# A nanobody at the helical face of Csm2

The starting design is a nanobody (VHH) that sits against a helical face of its target, the CRISPR system Cms protein Csm2 from Halocatena. All structures and effects on binding here are computed, not measured, and reflect how a structure prediction model judges the interface.

Target sequence: MTTLTPEQVRKIDNTGERLGKRFAENDVSTSQLRKVFGEIKRAENEFKFEDDTEQAKQTLFLIKPHLAYAAARKEEMQDVKDEISRFMDLVVGDCSDEDMEIFFRIMEATVAYHSYYTEVGVEN

Starting design: QVQLQESGGGLVQPGGSLRLSCAASGSLDDFFSLGWYRQAPGKQRELVAAIFLGIFIKYADSVKGRFTISRDNAKNTVYLQMNSLKPEDTAVYYCTAEGWGSRVEYWGQGTQVTVSS

Structure prediction before any mutation:
């Protein structure tokens, strides 16, 4: 098991909060976000429990059309499509197992912070 | 207003080394990405190296193993260490950054690197 450095942990938290807060500010609903992140969770299971990094990368890459479909139907999903696609591009090529772990932890933090900011409200 | 200022370019013999620096006018943590592009005469700009989120590092295949990108947050500075330089590395090197959300791209003025015998 690889122990993340304090700097990595801080970056995961800050990145997740930035994304989650921004999606809440754009009125992305919990339902909309969980639909997308359910597919990301499937890729995480392939990576962690099936030990199949290449399958996990394929699963992540194939989420991109689903994001485009959602953004075409719902304006607030455009930012989700744009930001999550940028993150997927970072890990679907050459990357380490540690990079994959960090990616999934950022996604988890994003969902958590989105839920938080949706619940308590975001000041304009 | 974000400003990027490159330094460290120059003339060097094949096999030599240079270290490029890019001073940013603000915190490096405010960017989605920080990196280096280069443009040789008559060619399109190409990515050389980039750091995304301060975590993910990507290199062009042509420089892997020879170039190293790094950053110093205390100095708001990004570095490109270039070793084993080849004539093909001759180009103007640009420091680049991409902001969050708006996808605003920032570019430095460029610094010339010339590798010749």

Numbering runs sequentially along each chain, not by an antibody scheme. Binder Phe32 in CDR1, Phe52, Leu53, Ile55 and Phe56 in CDR2, and Trp100 in CDR3 cover a hydrophobic patch that includes target Phe87, Leu90 and Ile102. Salt bridges lie around it, including one from binder Glu98 to target Arg86.

Each candidate edits the current lead, the best binder so far.

## CDR3 and its neighbouring loops

Binder Trp100 rests against target Arg18, Leu19 and Phe87. How does p.Trp100Tyr affect binding?

Prediction: Unfavourably; modelled binding suffers. Tyr100 keeps target Arg18 and Leu19 and reaches Arg22 and Glu83, but loses Phe87. That lost aromatic contact may outweigh the additions.

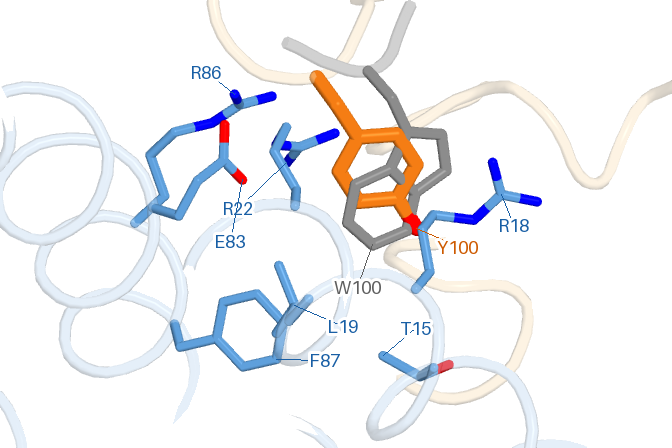
The p.Trp100Tyr edit near target Arg18, Leu19 and Phe87, with the old side chain gray, the new one orange and target residues blue. Here and below, any dashes link polar atoms that lie close in one sampled model; the discussion ignores those that don't recur across predictions.

Binder Asp29 pairs with target Arg10 and Lys11, and binder Phe32 lies against target Arg86 and Phe87, while binder Gly54 and Gly101 only graze the surface. Would p.Asp29Val, p.Phe32Tyr, p.Gly54Tyr and p.Gly101Ala be worth keeping?

Prediction: No, computed binding declines sharply. The binder cannot be placed reliably, so there are no new contacts to explain why.

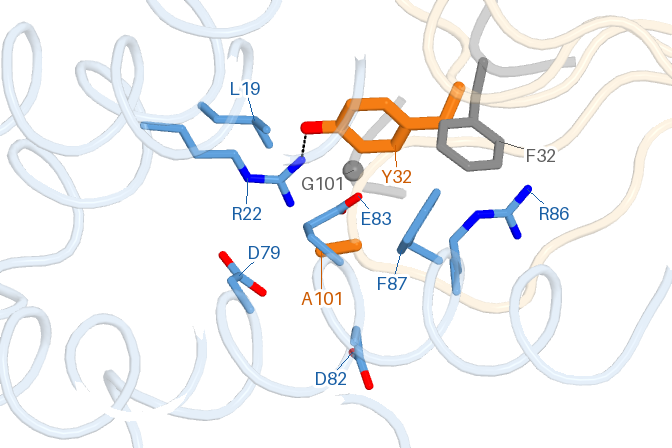
The p.Phe32Tyr and p.Gly101Ala edits with target Glu83, Arg86 and Phe87.

## CDR2 and the hydrophobic patch

Binder Ile55 touches target Lys11 and Ile102, and binder Phe56 meets target Leu90, Asp99 and Ile102. Are p.Ile55Val and p.Phe56Arg worth making, along with p.Phe32Met and p.Gly101Arg near target Arg86?

Prediction: Probably not; binding is expected to fall steeply. No dependable arrangement emerges. Losing aromatic rings from the patch is a plausible cause.

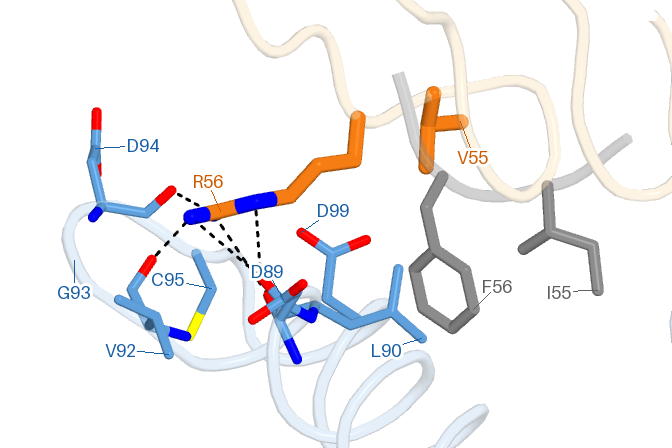
The p.Phe56Arg and p.Ile55Val edits with target Leu90, Asp94 and Asp99.

What is the effect of p.Phe56Arg alone, replacing the ring beside target Leu90, Asp99 and Ile102?

Prediction: Very unfavourable; modelled binding suffers greatly, and the binder's position is again uncertain. This edit is enough to do the damage. Despite the nearby target Asp99, the site probably needs a hydrophobic ring more than a positive charge.

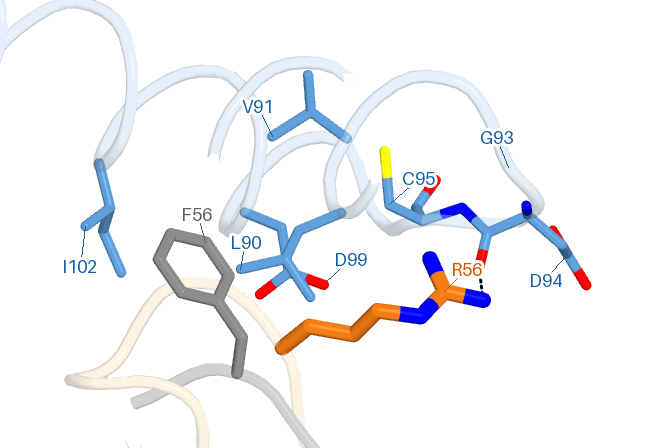
The p.Phe56Arg edit with target Leu90, Asp99 and Ile102.

Binder Leu53 leans on target Thr15 and Phe87. Binder Gly54 and Ile55 adjoin target Lys11, and binder Gly99 skims target Arg86. Would p.Leu53Phe, p.Gly54Lys, p.Ile55Val and p.Gly99Glu be worth adopting?

Prediction: No, computed binding drops heavily, leaving no trustworthy complex. Crowding at binder position 53 or repulsion from target Lys11 could contribute.

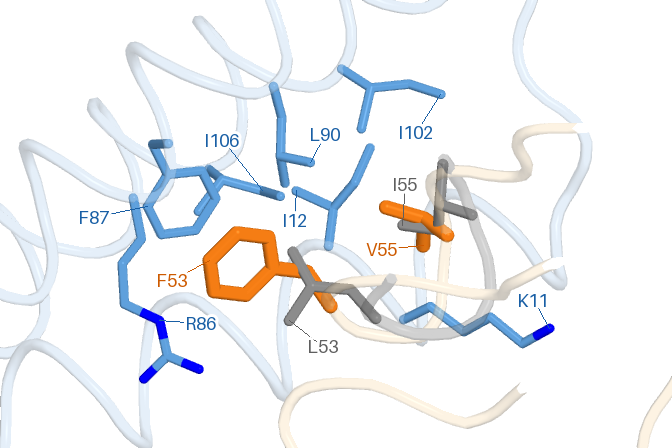
The p.Leu53Phe and p.Ile55Val edits with target Lys11, Phe87 and Ile102.

Binder Phe52 and Lys58 touch target Leu90, and the lysine hydrogen-bonds to the target backbone at Leu90 and Asp94. Is it worth trying p.Phe52Leu and p.Lys58Arg, plus p.Asp29Gln and p.Ile55Tyr beside target Lys11?

Prediction: Probably not; a large loss of binding is expected. The model settles on no convincing placement, and the edits cannot be judged separately.

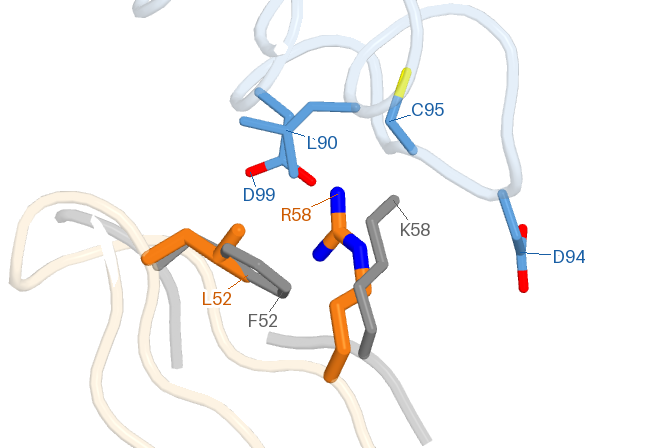
The p.Lys58Arg and p.Phe52Leu edits with target Leu90, Asp94 and Asp99.

How does binding respond to p.Leu53Gly, removing the side chain against target Thr15 and Phe87, together with p.Lys58Arg beside target Leu90 and Asp94?

Prediction: Favourably; modelled binding improves, and both edits enter the current lead. The Gly53 backbone hydrogen-bonds to target Thr15. Arg58 keeps the backbone bond to target Leu90 and adds a salt bridge to target Asp99, although salt bridges to target Lys11 and Asp94 disappear elsewhere. Glycine may let the loop settle closer while arginine extends its reach, but neither edit is tested alone.

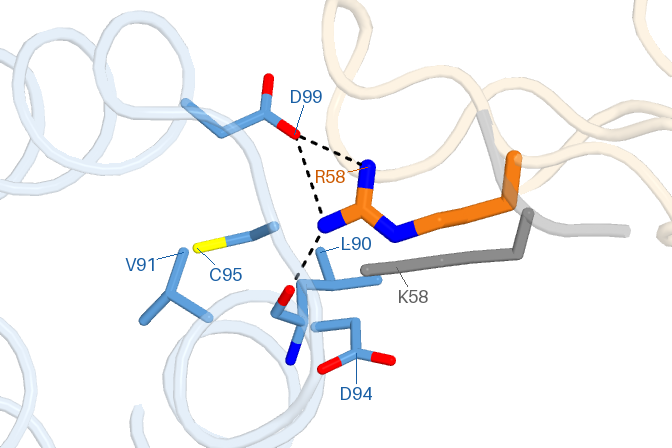
The p.Lys58Arg edit with target Leu90, Asp94 and Asp99.

## Around target Arg86 and Phe87

The backbones of binder Asp29, Gly53 and Gly101 now bond to target Arg18, Thr15 and Glu83, respectively. Would p.Asp29Ser, p.Gly53Phe and p.Gly101Arg be worth keeping, with p.Phe32Tyr over target Arg86 and Phe87?

Prediction: No, computed binding declines greatly. Ser29 preserves its backbone bond, but Phe53 covers target Arg86, Phe87 and Leu90 while binder Tyr32 and Trp100 lose target Phe87. The added ring may displace its neighbours, and binder Arg101 may repel target Arg22.

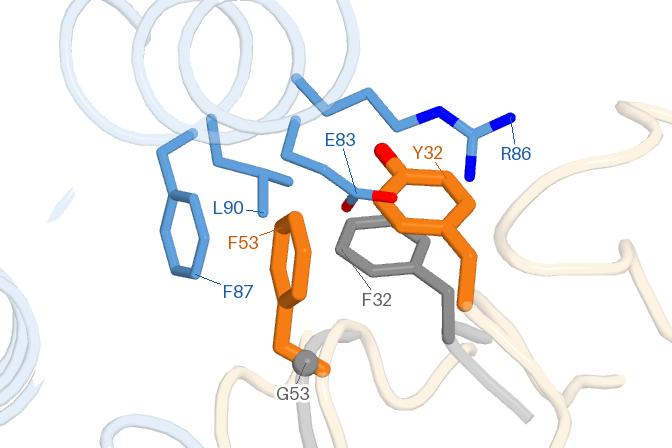
The p.Gly53Phe and p.Phe32Tyr edits with target Arg86, Phe87 and Leu90.

Binder Phe52 contacts target Leu90, and binder Arg103 lies against the similarly charged target Arg86. Are p.Phe52Arg and p.Arg103Asp worth it?

Prediction: Probably not; binding is expected to fall sharply. Asp103 finds no lasting partner. Arg52 still reaches target Leu90, but binder Gly53 loses its bond to target Thr15. A charge on the hydrophobic patch may unsettle CDR2.

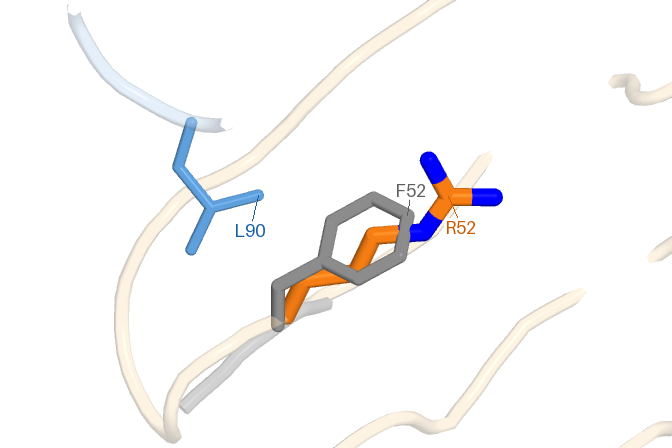
The p.Phe52Arg edit with target Leu90.

Binder Phe56 now nestles among target Phe87, Leu90, Asp99, Ile102, Phe103 and Ile106. What follows from p.Phe56Ile, combined with p.Phe32Pro by target Phe87, p.Gly53Tyr by target Thr15 and p.Gly101Ala by target Glu83?

Prediction: Modelled binding suffers badly. Tyr53 makes extensive contacts, including hydrogen bonds to target Glu83, but Ile56 retains only target Phe87, and Pro32 and Ala101 scarcely reach the surface. The tyrosine apparently cannot make up for the lost packing.

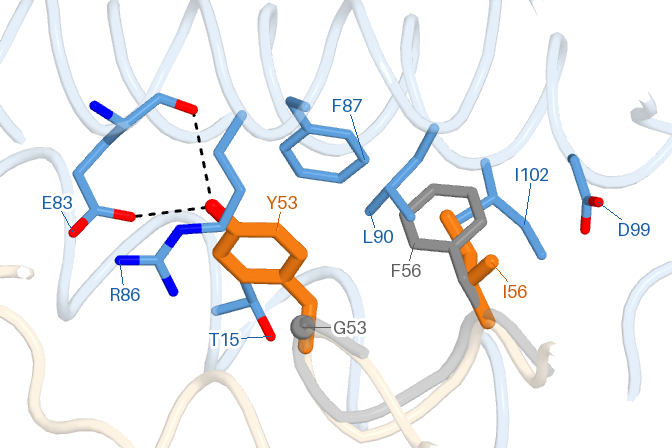
The p.Phe56Ile and p.Gly53Tyr edits with target Thr15, Glu83, Phe87 and Leu90.

Binder Trp100 still rests against target Arg18, Leu19 and Phe87. Would p.Trp100Tyr be worth adopting in the current lead?

Prediction: Yes, computed binding improves, and the edit is carried forward. Tyr100 again adds target Arg22 and Glu83, but now also holds Phe87. The altered CDR2 may let the smaller, more polar ring reach the charged rim without leaving the patch. The same edit can thus have opposite effects in different backgrounds.

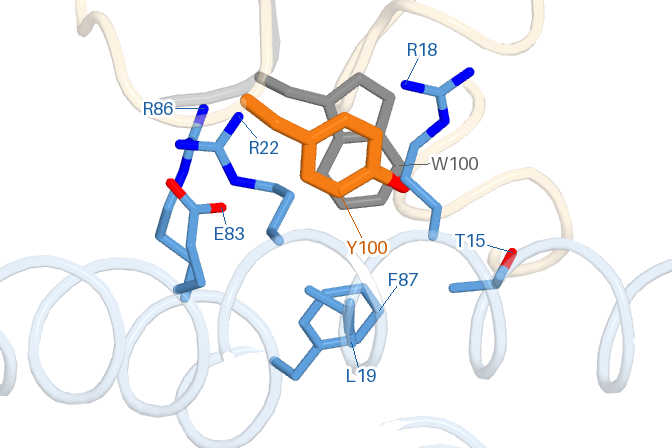
The p.Trp100Tyr edit with target Arg22, Glu83 and Phe87.

Binder Phe32 and Tyr100 share target Phe87, binder Gly53 bonds to target Thr15, and binder Arg103 adjoins target Arg86. Are p.Phe32Leu, p.Gly53Asn, p.Tyr100Asn and p.Arg103Trp worthwhile?

Prediction: Probably not; much weaker binding is expected. No reliable complex is available to inspect, though removing the rings around target Phe87 may be responsible.

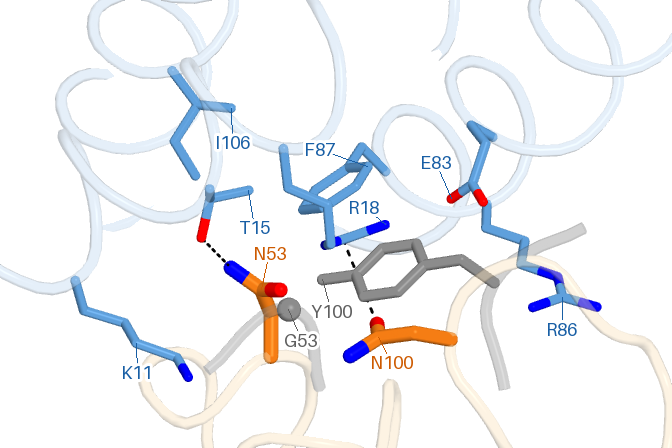
The p.Tyr100Asn and p.Gly53Asn edits with target Thr15, Arg18 and Phe87.

What is the effect of p.Phe32Leu, at the ring touching target Arg86 and Phe87, with p.Gly53Ala, at the backbone bond to target Thr15?

Prediction: Unfavourable; modelled binding weakens. Leu32 keeps only target Phe87, while Ala53 touches target Thr15 and Phe87 without the hydrogen bond. Binder Ile55 also loses target Gln8 and Ile12, suggesting that these modest edits shift CDR2.

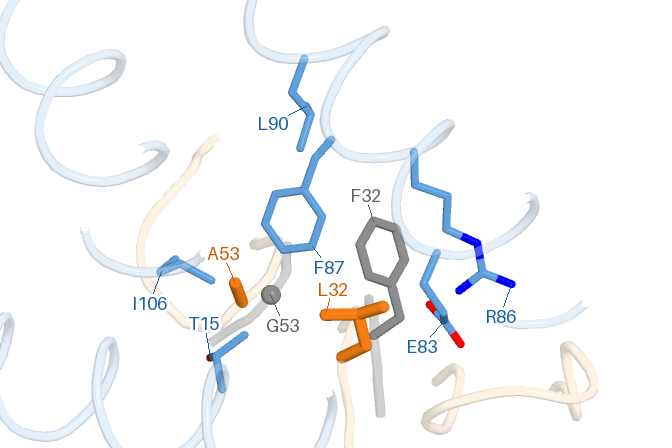
The p.Phe32Leu and p.Gly53Ala edits with target Thr15, Arg86 and Phe87.

## The rim of the patch

Binder Leu28 has no consistent target contact, while binder Phe52 meets target Leu90. Would p.Leu28Ile and p.Phe52Tyr be worth keeping?

Prediction: Not especially; computed binding barely changes, and the current lead stays. Ile28 remains unengaged and Tyr52 keeps target Leu90, presumably because the ring is preserved.

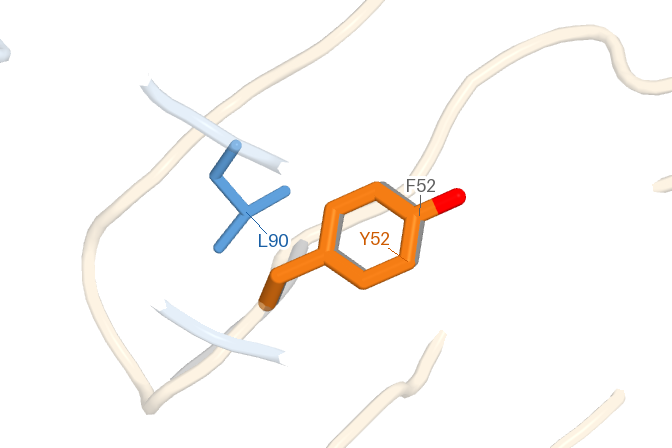
The p.Phe52Tyr edit with target Leu90.

Binder Asp30 forms a salt bridge with target Arg18, and binder Phe32 spans target Arg86 and Phe87. Are p.Asp30Leu and p.Phe32Ile worth a try?

Prediction: Probably not; binding is expected to fall. Leu30 merely brushes target Arg18, Ile32 retains only target Phe87, and binder Arg58 loses its bridge to target Asp99. Lost charge pairing and reduced packing may both matter.

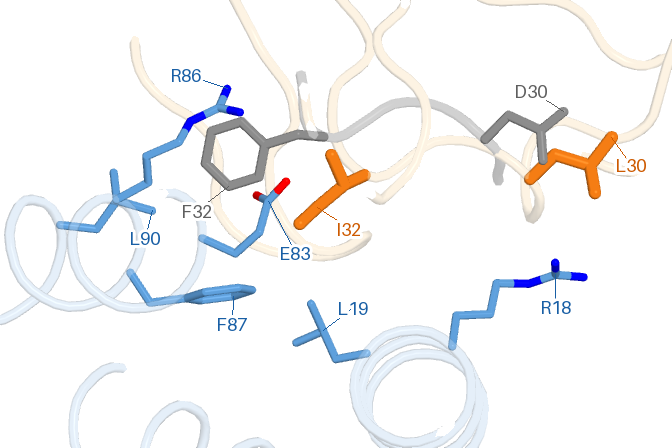
The p.Phe32Ile and p.Asp30Leu edits with target Arg18, Arg86 and Phe87.

The backbone of binder Gly99 hydrogen-bonds to target Arg86. How does p.Gly99Asp affect binding?

Prediction: Unfavourably; modelled binding suffers. The aspartate keeps the backbone bond but gains no salt bridge, and binder Tyr100 loses target Arg22. These contacts do not clearly explain the decline.

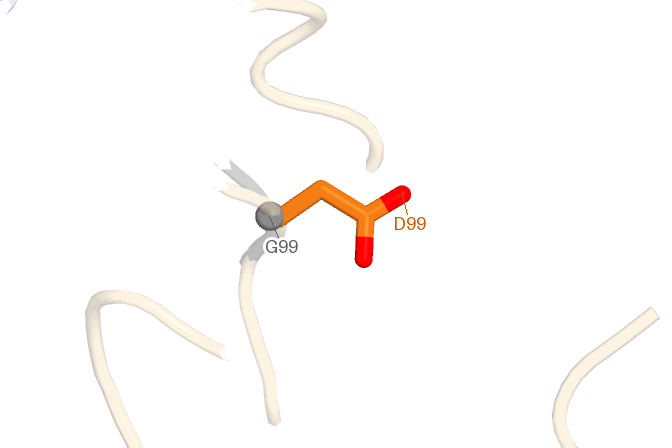
The p.Gly99Asp edit, with no target residue close enough to be drawn.

Binder Gly54 grazes target Lys11 and Thr15, and binder Ile55 fits against target Gln8, Lys11, Ile12 and Ile102. Binder Gly99 and Arg103 both contact target Arg86. Would p.Gly54Asp, p.Ile55Val, p.Gly99Arg and p.Arg103Gly be worth adopting?

Prediction: Yes, computed binding improves, and all four join the current lead. Asp54 lies against target Lys11, and Val55 keeps the isoleucine's partners. Arg99 and Gly103 only skim target Arg86, which gains a bond to the backbone of binder Gly101. Better charge matching near target Lys11 and Arg86 may outweigh losing binder Asp30's salt bridge and the contact with target Leu19, though no single edit can be credited.

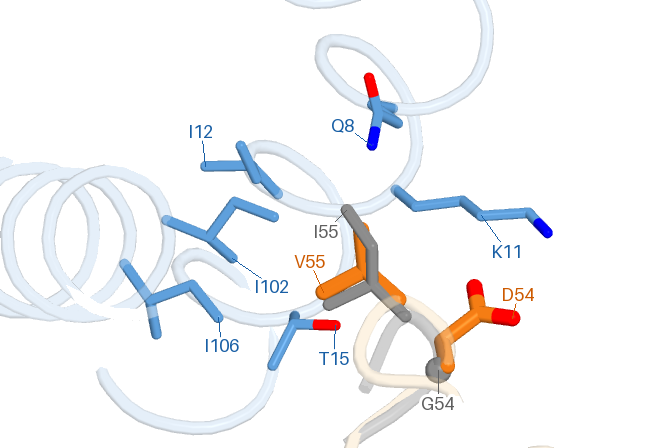
The p.Ile55Val and p.Gly54Asp edits with target Gln8, Lys11, Ile12 and Ile102.

Binder Val55 sits among target Gln8, Lys11, Ile12 and Ile102, while binder Ser102 just reaches target Arg86. Are p.Val55Phe and p.Ser102Ala worth it?

Prediction: Probably not; a steep fall in binding is expected. Phe55 adds target Ile106, and Ala102 has no stable partner. Binder Gly53 and Gly101 lose their bonds to target Thr15 and Arg86, respectively, and binder Asp54 leaves target Lys11. The larger ring may wedge CDR2 out of place.

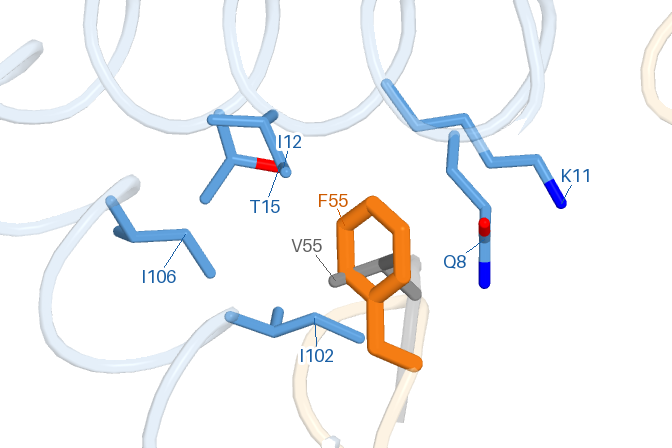
The p.Val55Phe edit with target Lys11, Ile12, Ile102 and Ile106.

## The whole interface

The best design carries p.Leu53Gly, p.Gly54Asp, p.Ile55Val, p.Lys58Arg, p.Gly99Arg, p.Trp100Tyr and p.Arg103Gly. It is predicted to bind far better than the starting design, with a confidently modelled interface.

Final design: QVQLQESGGGLVQPGGSLRLSCAASGSLDDFFSLGWYRQAPGKQRELVAAIFGDVFIRYADSVKGRFTISRDNAKNTVYLQMNSLKPEDTAVYYCTAERYGSGVEYWGQGTQVTVSS

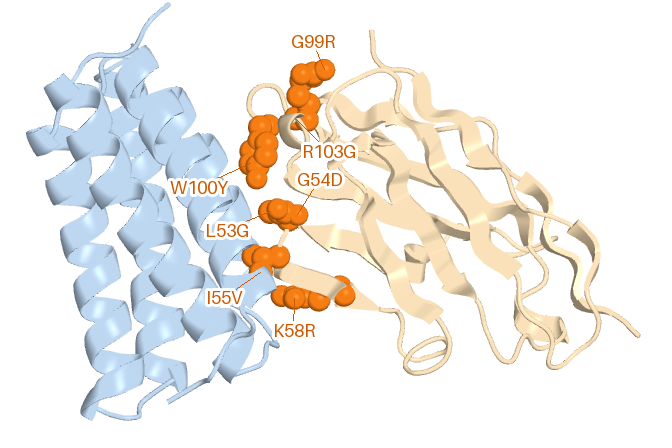
The whole final complex, with the target pale blue, the binder pale orange and side chains that differ from the start as orange spheres.

The predictions favor an aromatic core over target Phe87 and Leu90. Binder Phe56 has the clearest support, with Phe32 alongside, either phenylalanine or tyrosine at position 52, and Tyr100 where it can keep target Phe87. Every replacement of binder Phe32 fares worse, though always in company with other edits.

They also favor a compact CDR2, with binder Gly53 bonded to target Thr15 and valine or isoleucine at binder position 55. At the rim, the favored design sets binder Asp29, Asp54, Arg58 and Glu98 beside target Arg18, Lys11, Asp99 and Arg86, respectively, while binder Gly101 offers its backbone to target Glu83 and Arg86.

The predictions argue against arginine at binder position 56 and aspartate at 99. On the less direct evidence of combined edits, they also discourage charge at binder position 52 and bulky rings at 53 or 55, where added contacts come with the loss of existing ones.